Mutating a nanobody against an anti-sigma factor antagonist

The target was an anti-sigma factor antagonist from Bacillota.

Target sequence: MPVRVDNHEKVVTAYLEGEIDHHGAAGIRELIDRTVEQAMPEQLILDFRDVTFMDSSGIGLVMGRYRIMKELGGCIQVVNTSPHITRVMKLAGLERLDVLSKGGKTK

Starting nanobody, numbered sequentially along the chain: EVQLVESGGGLVQPGGSLTLSCAASGFTFSDYFMAWYRQAPGKKRELVAFINKDGKTRYMDSVKGRFTISRDNAKNSVYLQMNSLRAEDTAVYYCAALPSITDIFSWGQGTLVTVSS

A model of the two together, with the target as the first chain:
Amino acid sequence: MPVRVDNHEKVVTAYLEGEIDHHGAAGIRELIDRTVEQAMPEQLILDFRDVTFMDSSGIGLVMGRYRIMKELGGCIQVVNTSPHITRVMKLAGLERLDVLSKGGKTK
Amino acid sequence: EVQLVESGGGLVQPGGSLTLSCAASGFTFSDYFMAWYRQAPGKKRELVAFINKDGKTRYMDSVKGRFTISRDNAKNSVYLQMNSLRAEDTAVYYCAALPSITDIFSWGQGTLVTVSS
């Protein structure tokens, strides 16, 4: 399964893995959104540590979840992106939404 | 026909309380999120409170601790208890039904709440 979701207290964490593309993104969105709707968390964390590939559907995944969390009055954070994925996200404009983790360990 | 009918608005002094009600018909009420939004004159409509299908709630910071959203699925109704009202709470309050957090299916006509000394 390309995504595992953990719900603890007021934080939902989605651990993404493998390839995020148009074929897999819908299932990832569905599981995350169902969990968020049931838990109504204050924070959503998208963990990219085990993501090996990402196309534009990965940007949409982040943007869509940003909108959902903003509507709930909560926040979203993207963590553990590779240097390449971090660069792609910054070029797509995600940095200005303040959703990317600080790059203290960026390679 | 889908209908959401708000009631309970009125004029109240600062520090006062009101209970808003929203009666729903024409859809399977228990399958929907319910929310209250408000719109002050000259401002954009803003979320006040959400309640999910299981009764879990979220509130905007400006109303947290003062407002309580609740639902009664047997009566197809959602309520907003508003306590410690302030002048900035003056607005038209709208009931909304949502199949998902970002997708509003239907709005009510609104009920006016005026907080004035």
């Amino acid at each position: 399964m390309p995504v595992r979701v953990d719900n603890h207290e007021k934080v939902v964490t989605a651990y993404l893995e493998g390839e995020i593309d148009h074929h897999g993104a819908a299932g990832i969105r569905e599981l995350i959104d169902r969990t968020v709707e049931q838990a109504m968390p204050e924070q959503l964390i998208l963990d990219f540590r085990d993501v090996t590939f990402m196309d534009s559907s990965g940007i949409g995944l982040v943007m869509g979840r940003y909108r959902i969390m903003k509507e709930l009055g909560g926040c979203i954070q993207v963590v553990n992106t590779s240097p390449h994925i971090t660069r792609v996200m910054k070029l797509a404009g995600l940095e200005r939404l303040d959703v990317l983790s600080k790059g203290g360990k960026t390679k | 026909e889908v209908q959401l009918v708000e009631s309970g608005g009125g004029l109240v002094q600062p520090g006062g309380s009101l209970t808003l009600s929203c009666a729903a018909s024409g859809f399977t009420f228990s399958d929907y999120f319910m929310a209250w939004y408000r719109q002050a004159p000259g401002k954009k409509r803003e979320l006040v409170a959400f309640i999910n299908k299981d009764g879990k709630t979220r509130y905007m910071d400006s109303v947290k601790g003062r407002f309580t959203i609740s639902r009664d699925n047997a009566k197809n109704s959602v309520y907003l208890q508003m306590n410690s009202l302030r002048a900035e709470d003056t607005a038209v309050y709208y009931c909304a039904a949502l199949p998902s957090i970002t997708d509003i299916f239907s709005w009510g006509q609104g009920t006016l709440v005026t907080v004035s000394s």

Every structure and outcome here was computed by a prediction model, and none was measured at the bench.

The first variant combined F50W and N52E in the binder's CDR2. Phe50 had rested on target Leu72, while Asn52 had lain against target Met40 and hydrogen-bonded to the backbone of Glu37 and Gln38. By the model, the variant was far less likely to bind, and no reliable pose emerged. Glutamate cannot donate a hydrogen bond to a backbone carbonyl, and tryptophan may have been too bulky, so either could have been responsible.

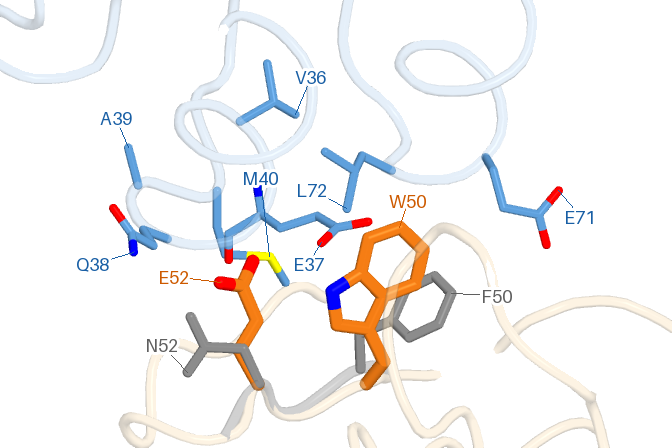
N52E and F50W, overlaid on the parent pose near target Val36 to Met40, Glu71 and Leu72, with old side chains gray, new ones orange and target residues blue. Dashes in these pictures mark polar contacts in a single prediction; the discussion ignores those that don't recur across predictions.

N52I came next, paired with T102E in CDR3, where Thr102 had contacted target Arg67 and Ile68. Predicted binding became much less likely, and the nanobody could not be placed with confidence. Isoleucine lacks the amide through which Asn52 presumably held the target backbone, although a new charge beside target Ile68 may also have hurt.

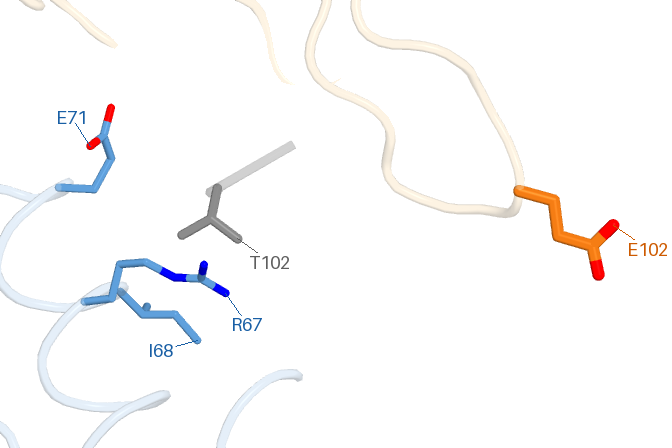
T102E, overlaid on the parent pose beside target Arg67, Ile68 and Glu71.

F33R changed a single CDR1 residue, whose ring had leaned on target Glu37. The model judged this variant less likely to bind than the parent sequence. One might have expected a salt bridge, but there was no dependable pose to support one. Perhaps the long, flexible arginine fitted the space less well than a compact ring.

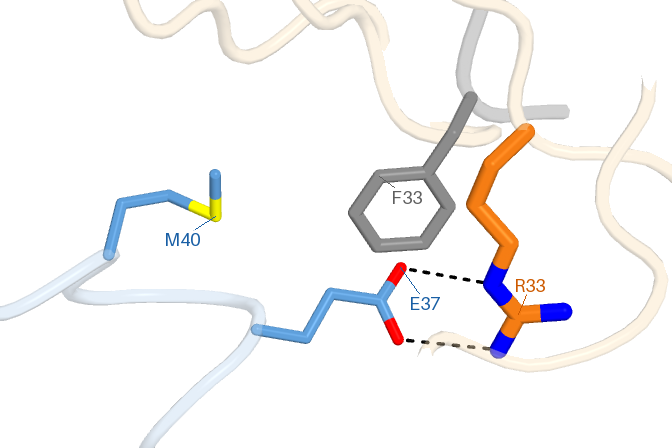
F33R with target Glu37 and Met40.

F50L and I101T altered two binder residues that shared target Leu72, with Ile101 in CDR3 also reaching target Glu37 and Ile68. The pair lowered the modelled likelihood of binding and left the pose uncertain. Both mutations removed nonpolar surface, which probably weakened the packing around target Leu72, but their effects could not be separated.

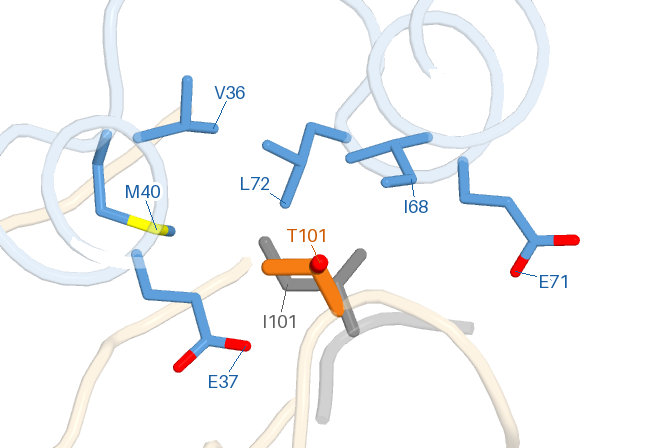
I101T among target Val36, Glu37, Met40, Ile68, Glu71 and Leu72.

F33Y added a hydroxyl to the binder ring that sat against target Glu37. This variant was less likely to bind, by the model, and gave no trustworthy complex. Since arginine had also fared poorly, the position may have had little room for anything longer than phenylalanine.

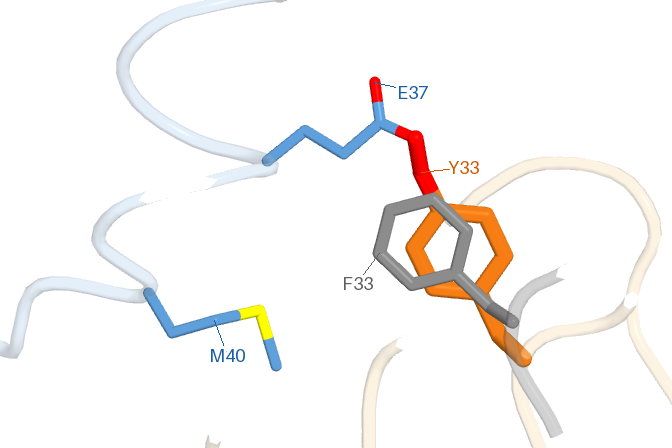
F33Y next to target Glu37 and Met40.

I101N put an amide in place of the isoleucine lying against target Glu37, Ile68 and Leu72. The predicted chance of binding fell steeply, with no well-defined pose. Asparagine is not much smaller than isoleucine, so this single mutation suggested that hydrophobic character mattered at binder position 101.

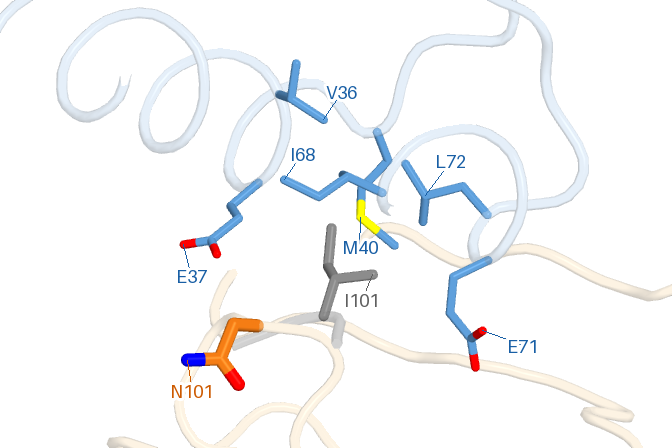
I101N, overlaid on the parent pose among target Val36, Glu37, Met40, Ile68, Glu71 and Leu72.

I101D and T102K introduced opposite charges into the CDR3 stretch that had covered target Glu37, Arg67, Ile68 and Leu72. The model found binding far less likely and settled on no convincing arrangement. In the old pose, the aspartate would have faced target Glu37 and nonpolar side chains, and the lysine target Arg67. Repulsion and the cost of burying charge were both plausible causes.

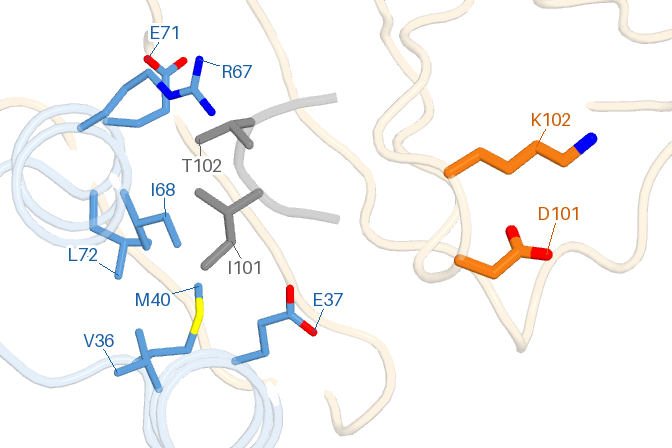
I101D and T102K, overlaid on the parent pose near target residues including Glu37, Arg67, Ile68 and Leu72.

N52Y exchanged only the binder asparagine that bonded to the target backbone at Glu37 and Gln38 and touched Met40. Binding was predicted to be less likely, and the new contacts could not be read reliably. A large ring probably could not reproduce the short-range hydrogen bonds of the amide.

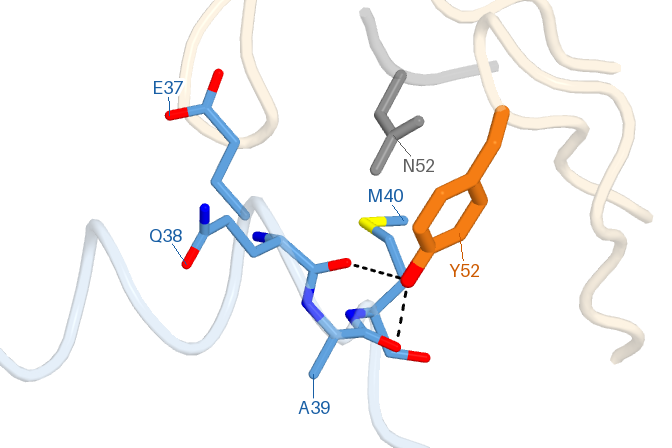
N52Y beside target Glu37, Gln38, Ala39 and Met40.

F33H was tried together with F105Y. Phe33 had rested on target Glu37, whereas Phe105 in CDR3 had no lasting contact with the target. By the model, this variant was more likely to bind, and it became the parent sequence. His33 kept the packing on target Glu37 and added a hydrogen bond to it, while Tyr105 stayed out of the interface. In the binder framework, Leu47 now met target Glu71, and Lys64 touched target Gly73 and bonded to its backbone. Binder Thr102, meanwhile, lost its packing on target Arg67 and Ile68. A compact ring able to donate a hydrogen bond seemed well suited to the glutamate, though an indirect contribution from Tyr105 could not be excluded.

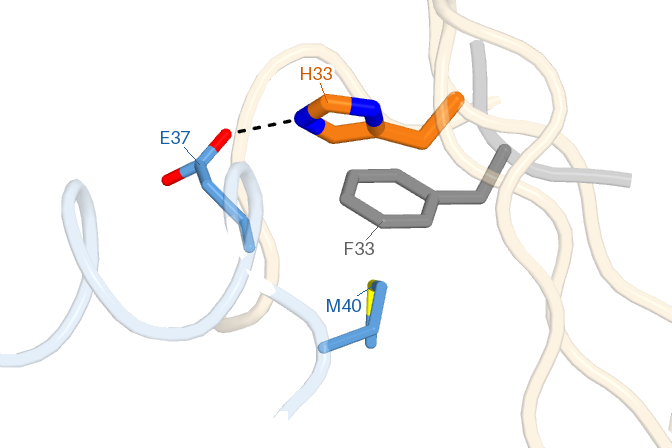
F33H with target Glu37 and Met40.

G55S added a small side chain at a CDR2 position that made no consistent contact. The modelled likelihood of binding was essentially unchanged, and the mutation was not kept. Ser55 did not engage the target either, and binder Thr102 returned to target Ile68 without evident benefit.

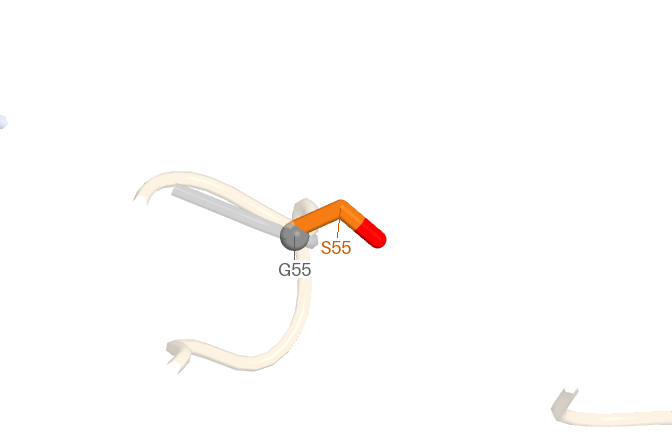
G55S, with no target residue close enough to draw.

H33R and S100T replaced the histidine bonded to target Glu37 and a CDR3 serine that only grazed the same residue. The variant came out far less likely to bind in the model, with no credible pose. Losing the histidine was a reasonable explanation, given the earlier result with arginine there, but the branched threonine might also have disturbed CDR3.

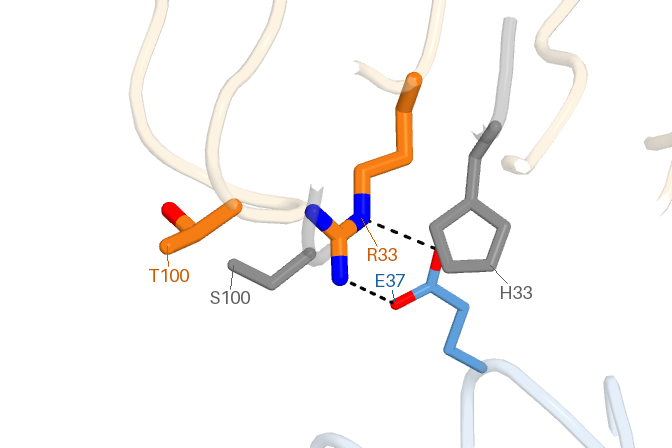
H33R and S100T around target Glu37.

Y59L and T102L placed leucines at the margins of the interface. Tyr59 in CDR2 had brushed target Glu71, Leu72 and Gly73, and Thr102 had just reached target Asp33 and Ile68. The model rated the variant about as likely to bind as the parent sequence, which was retained. Leu59 made no stable contact, but Leu102 settled against target Arg67, Ile68 and Glu71. Binder Tyr37 gained a hydrogen bond to target Glu71, binder Arg58 gained one to the backbone of target Pro41, and binder Met60 met target Leu72. In exchange, Arg58 left target Met40 and binder Lys64 left target Gly73, so gains and losses may have cancelled.

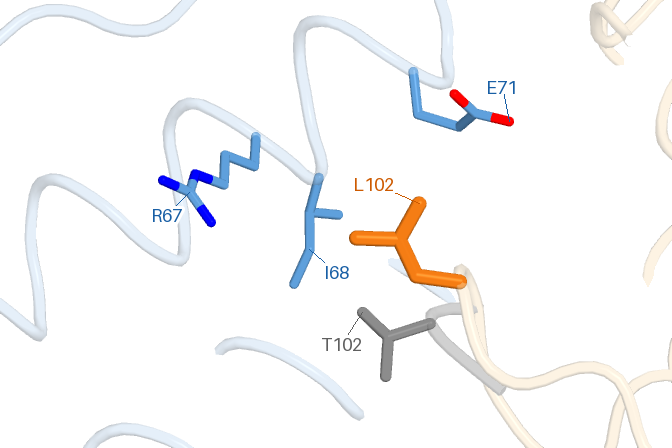
T102L beside target Arg67, Ile68 and Glu71, with the parent binder overlaid on the new pose.

K56N and T57A changed neighbours in CDR2, of which only Lys56 had a regular contact, with target Met40. The predicted chance of binding hardly moved, and neither mutation was carried forward. Asn56 still lay on Met40, Ala57 skimmed it, and binder Thr102 regained target Ile68. The positive charge at position 56 therefore appeared dispensable.

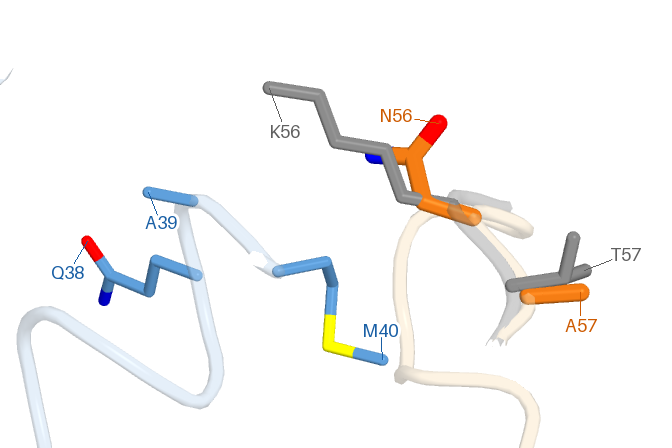
K56N and T57A near target Gln38, Ala39 and Met40.

D54N in CDR2 was combined with P99N in CDR3. Asp54 had no persistent partner on the target, and Pro99 made only glancing contact with target Glu37. By the model, binding was far less likely, and no pose could be trusted. The contacts did not explain so large a loss. Either residue may have helped shape its loop, proline in particular by restricting the backbone.

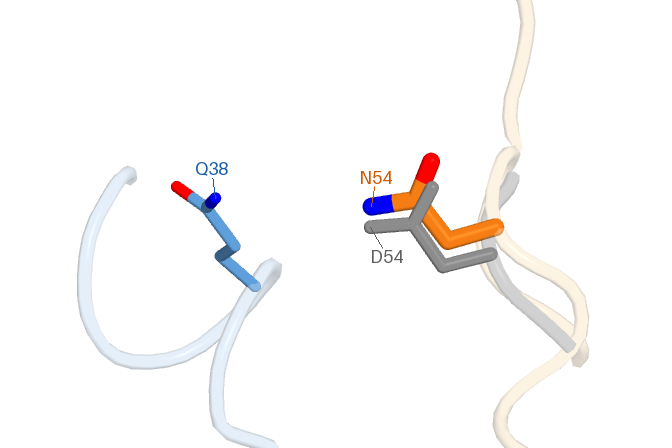
D54N near target Gln38.

N52G and Y59G removed two binder side chains, the amide bonded to the target backbone at Glu37 and Gln38 and the ring at the edge of target Glu71, Leu72 and Gly73. This made predicted binding much less likely and left the complex unresolved. The loss of Asn52's hydrogen bonds was a likely factor, and two new glycines could also have loosened CDR2.

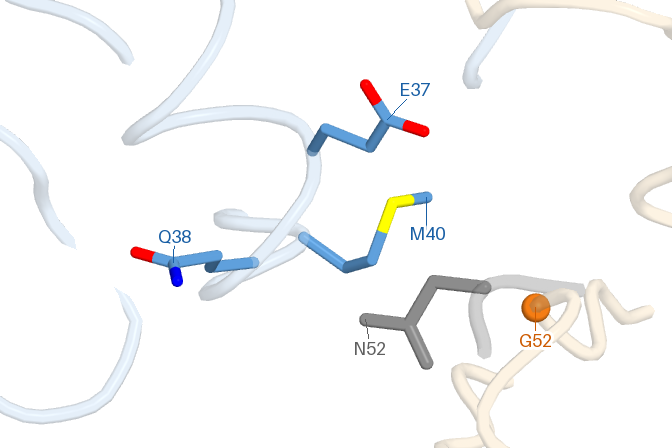
N52G with target Glu37, Gln38 and Met40.

K53L replaced a CDR2 lysine that had no sustained contact with the target. The model considered the variant more likely to bind, so Leu53 joined His33 and Tyr105 in the parent sequence. The leucine did not engage the target either. Binder Thr102 recovered its packing on target Ile68, but that had also happened in variants with no gain, so the contacts left the improvement unexplained. An effect on loop conformation or charge was possible.

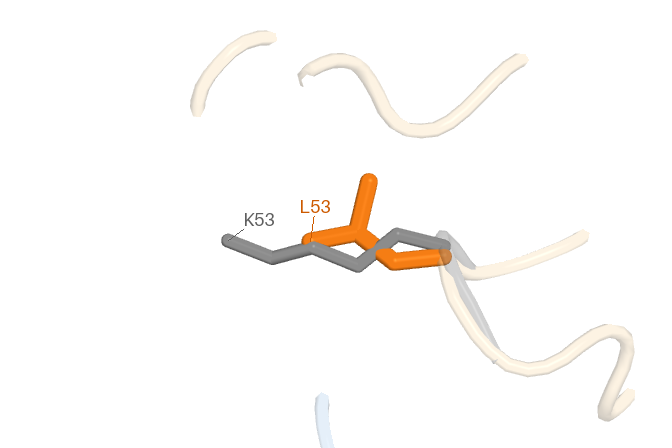
K53L, with no target residue near enough to be shown.

Y59N substituted the binder tyrosine that now lightly touched target Leu72 and Gly73. Compared with the new parent sequence, it was less likely to bind in the model. Asn59 made the same faint contacts, which offered no explanation. Since leucine had been tolerated here alongside T102L, a sizeable nonpolar group may have supported the nanobody's own structure.

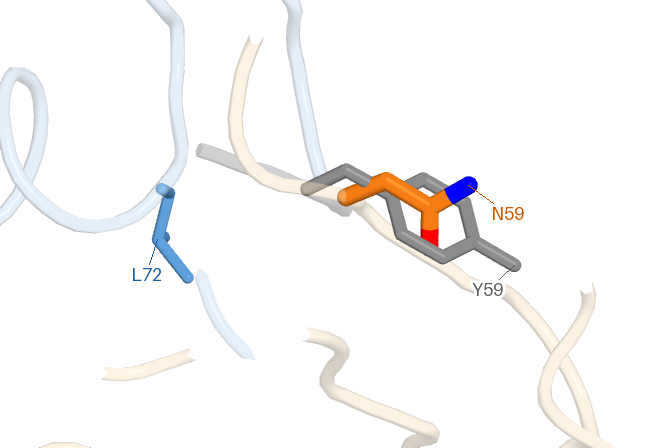
Y59N near target Leu72.

K56I swapped the binder lysine lying along target Met40 for a branched hydrophobic residue. The computed likelihood of binding dropped, although Ile56 still contacted Met40. Asparagine had been accepted here together with T57A, so the position perhaps preferred a polar tip or disfavored branching close to the backbone.

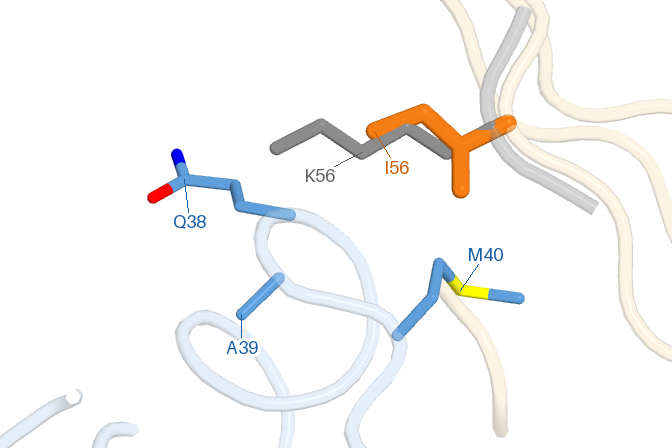
K56I beside target Gln38, Ala39 and Met40.

I101L and D103E were conservative mutations in CDR3. In the parent sequence, Ile101 touched target Asp33, Glu37, Ile68 and Leu72, while Asp103 had no regular contact. The variant was more likely to bind, by the model, and both mutations were kept. Leu101 lay against target Asp33, Val36 and Glu37, no longer packing on Ile68 or Leu72, and its backbone formed a hydrogen bond to Glu37. Glu103 remained outside the interface. Moving the branch point outward may have let the loop sit better on the helix carrying Glu37, although the leucine was never tested alone.

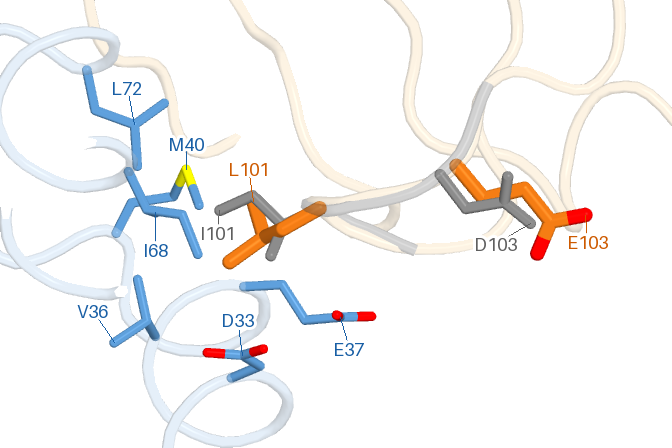
I101L and D103E with target Asp33, Val36, Glu37, Met40, Ile68 and Leu72.

That variant was the best overall, carrying F33H, K53L, I101L, D103E and F105Y. The model rated it far more likely to bind than the starting nanobody, with moderate confidence in the interface.

Final sequence: EVQLVESGGGLVQPGGSLTLSCAASGFTFSDYHMAWYRQAPGKKRELVAFINLDGKTRYMDSVKGRFTISRDNAKNSVYLQMNSLRAEDTAVYYCAALPSLTEIYSWGQGTLVTVSS

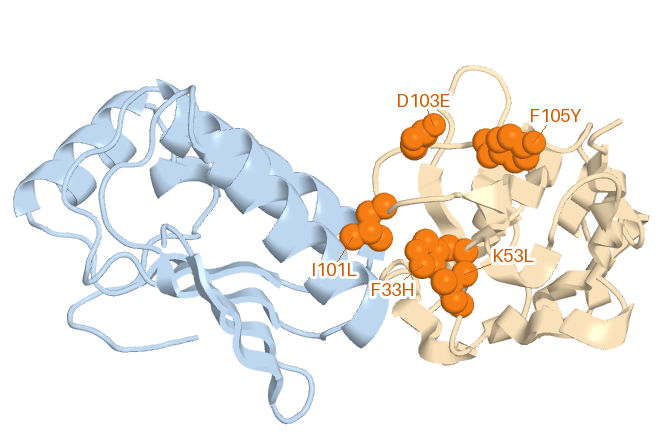
The whole final complex, with the target pale blue, the binder pale orange and the side chains that differ from the start as orange spheres.

Taken together, the predictions favored a binder that covered the target's helical surface from Asp33 to Gln38, the loop around Met40, and the end of another helix at Glu71, Leu72 and Gly73. Around target Glu37, they favored a compact ring at binder position 33 and an aliphatic side chain at 101. Histidine and leucine filled these roles in the best design, though each arrived with a second mutation.

The rest of the predicted interface combined nonpolar packing with hydrogen bonds to the target backbone. Binder Phe50 covered target Met40 and Leu72, and Asn52 supplied a small amide for the target backbone at Glu37 and Gln38. Binder Lys56 and Arg58 both lay along target Met40, the former bonding to the backbone of Gln38 and the latter to that of Leu72 and Gly73. From the framework, Leu47 met target Glu71 and Lys64 held target Gly73. Away from the main contacts, the model preferred leucine to lysine at binder position 53.

The predictions argued against arginine or tyrosine at binder position 33, polar or charged residues at 101, isoleucine at 56, asparagine at 59 and replacing Asn52. They also favored leaving Phe50, Asp54 and Pro99 alone, although that evidence came only from paired mutations. Extra packing from position 102 brought no clear predicted gain by comparison with the fit around target Glu37 and Met40.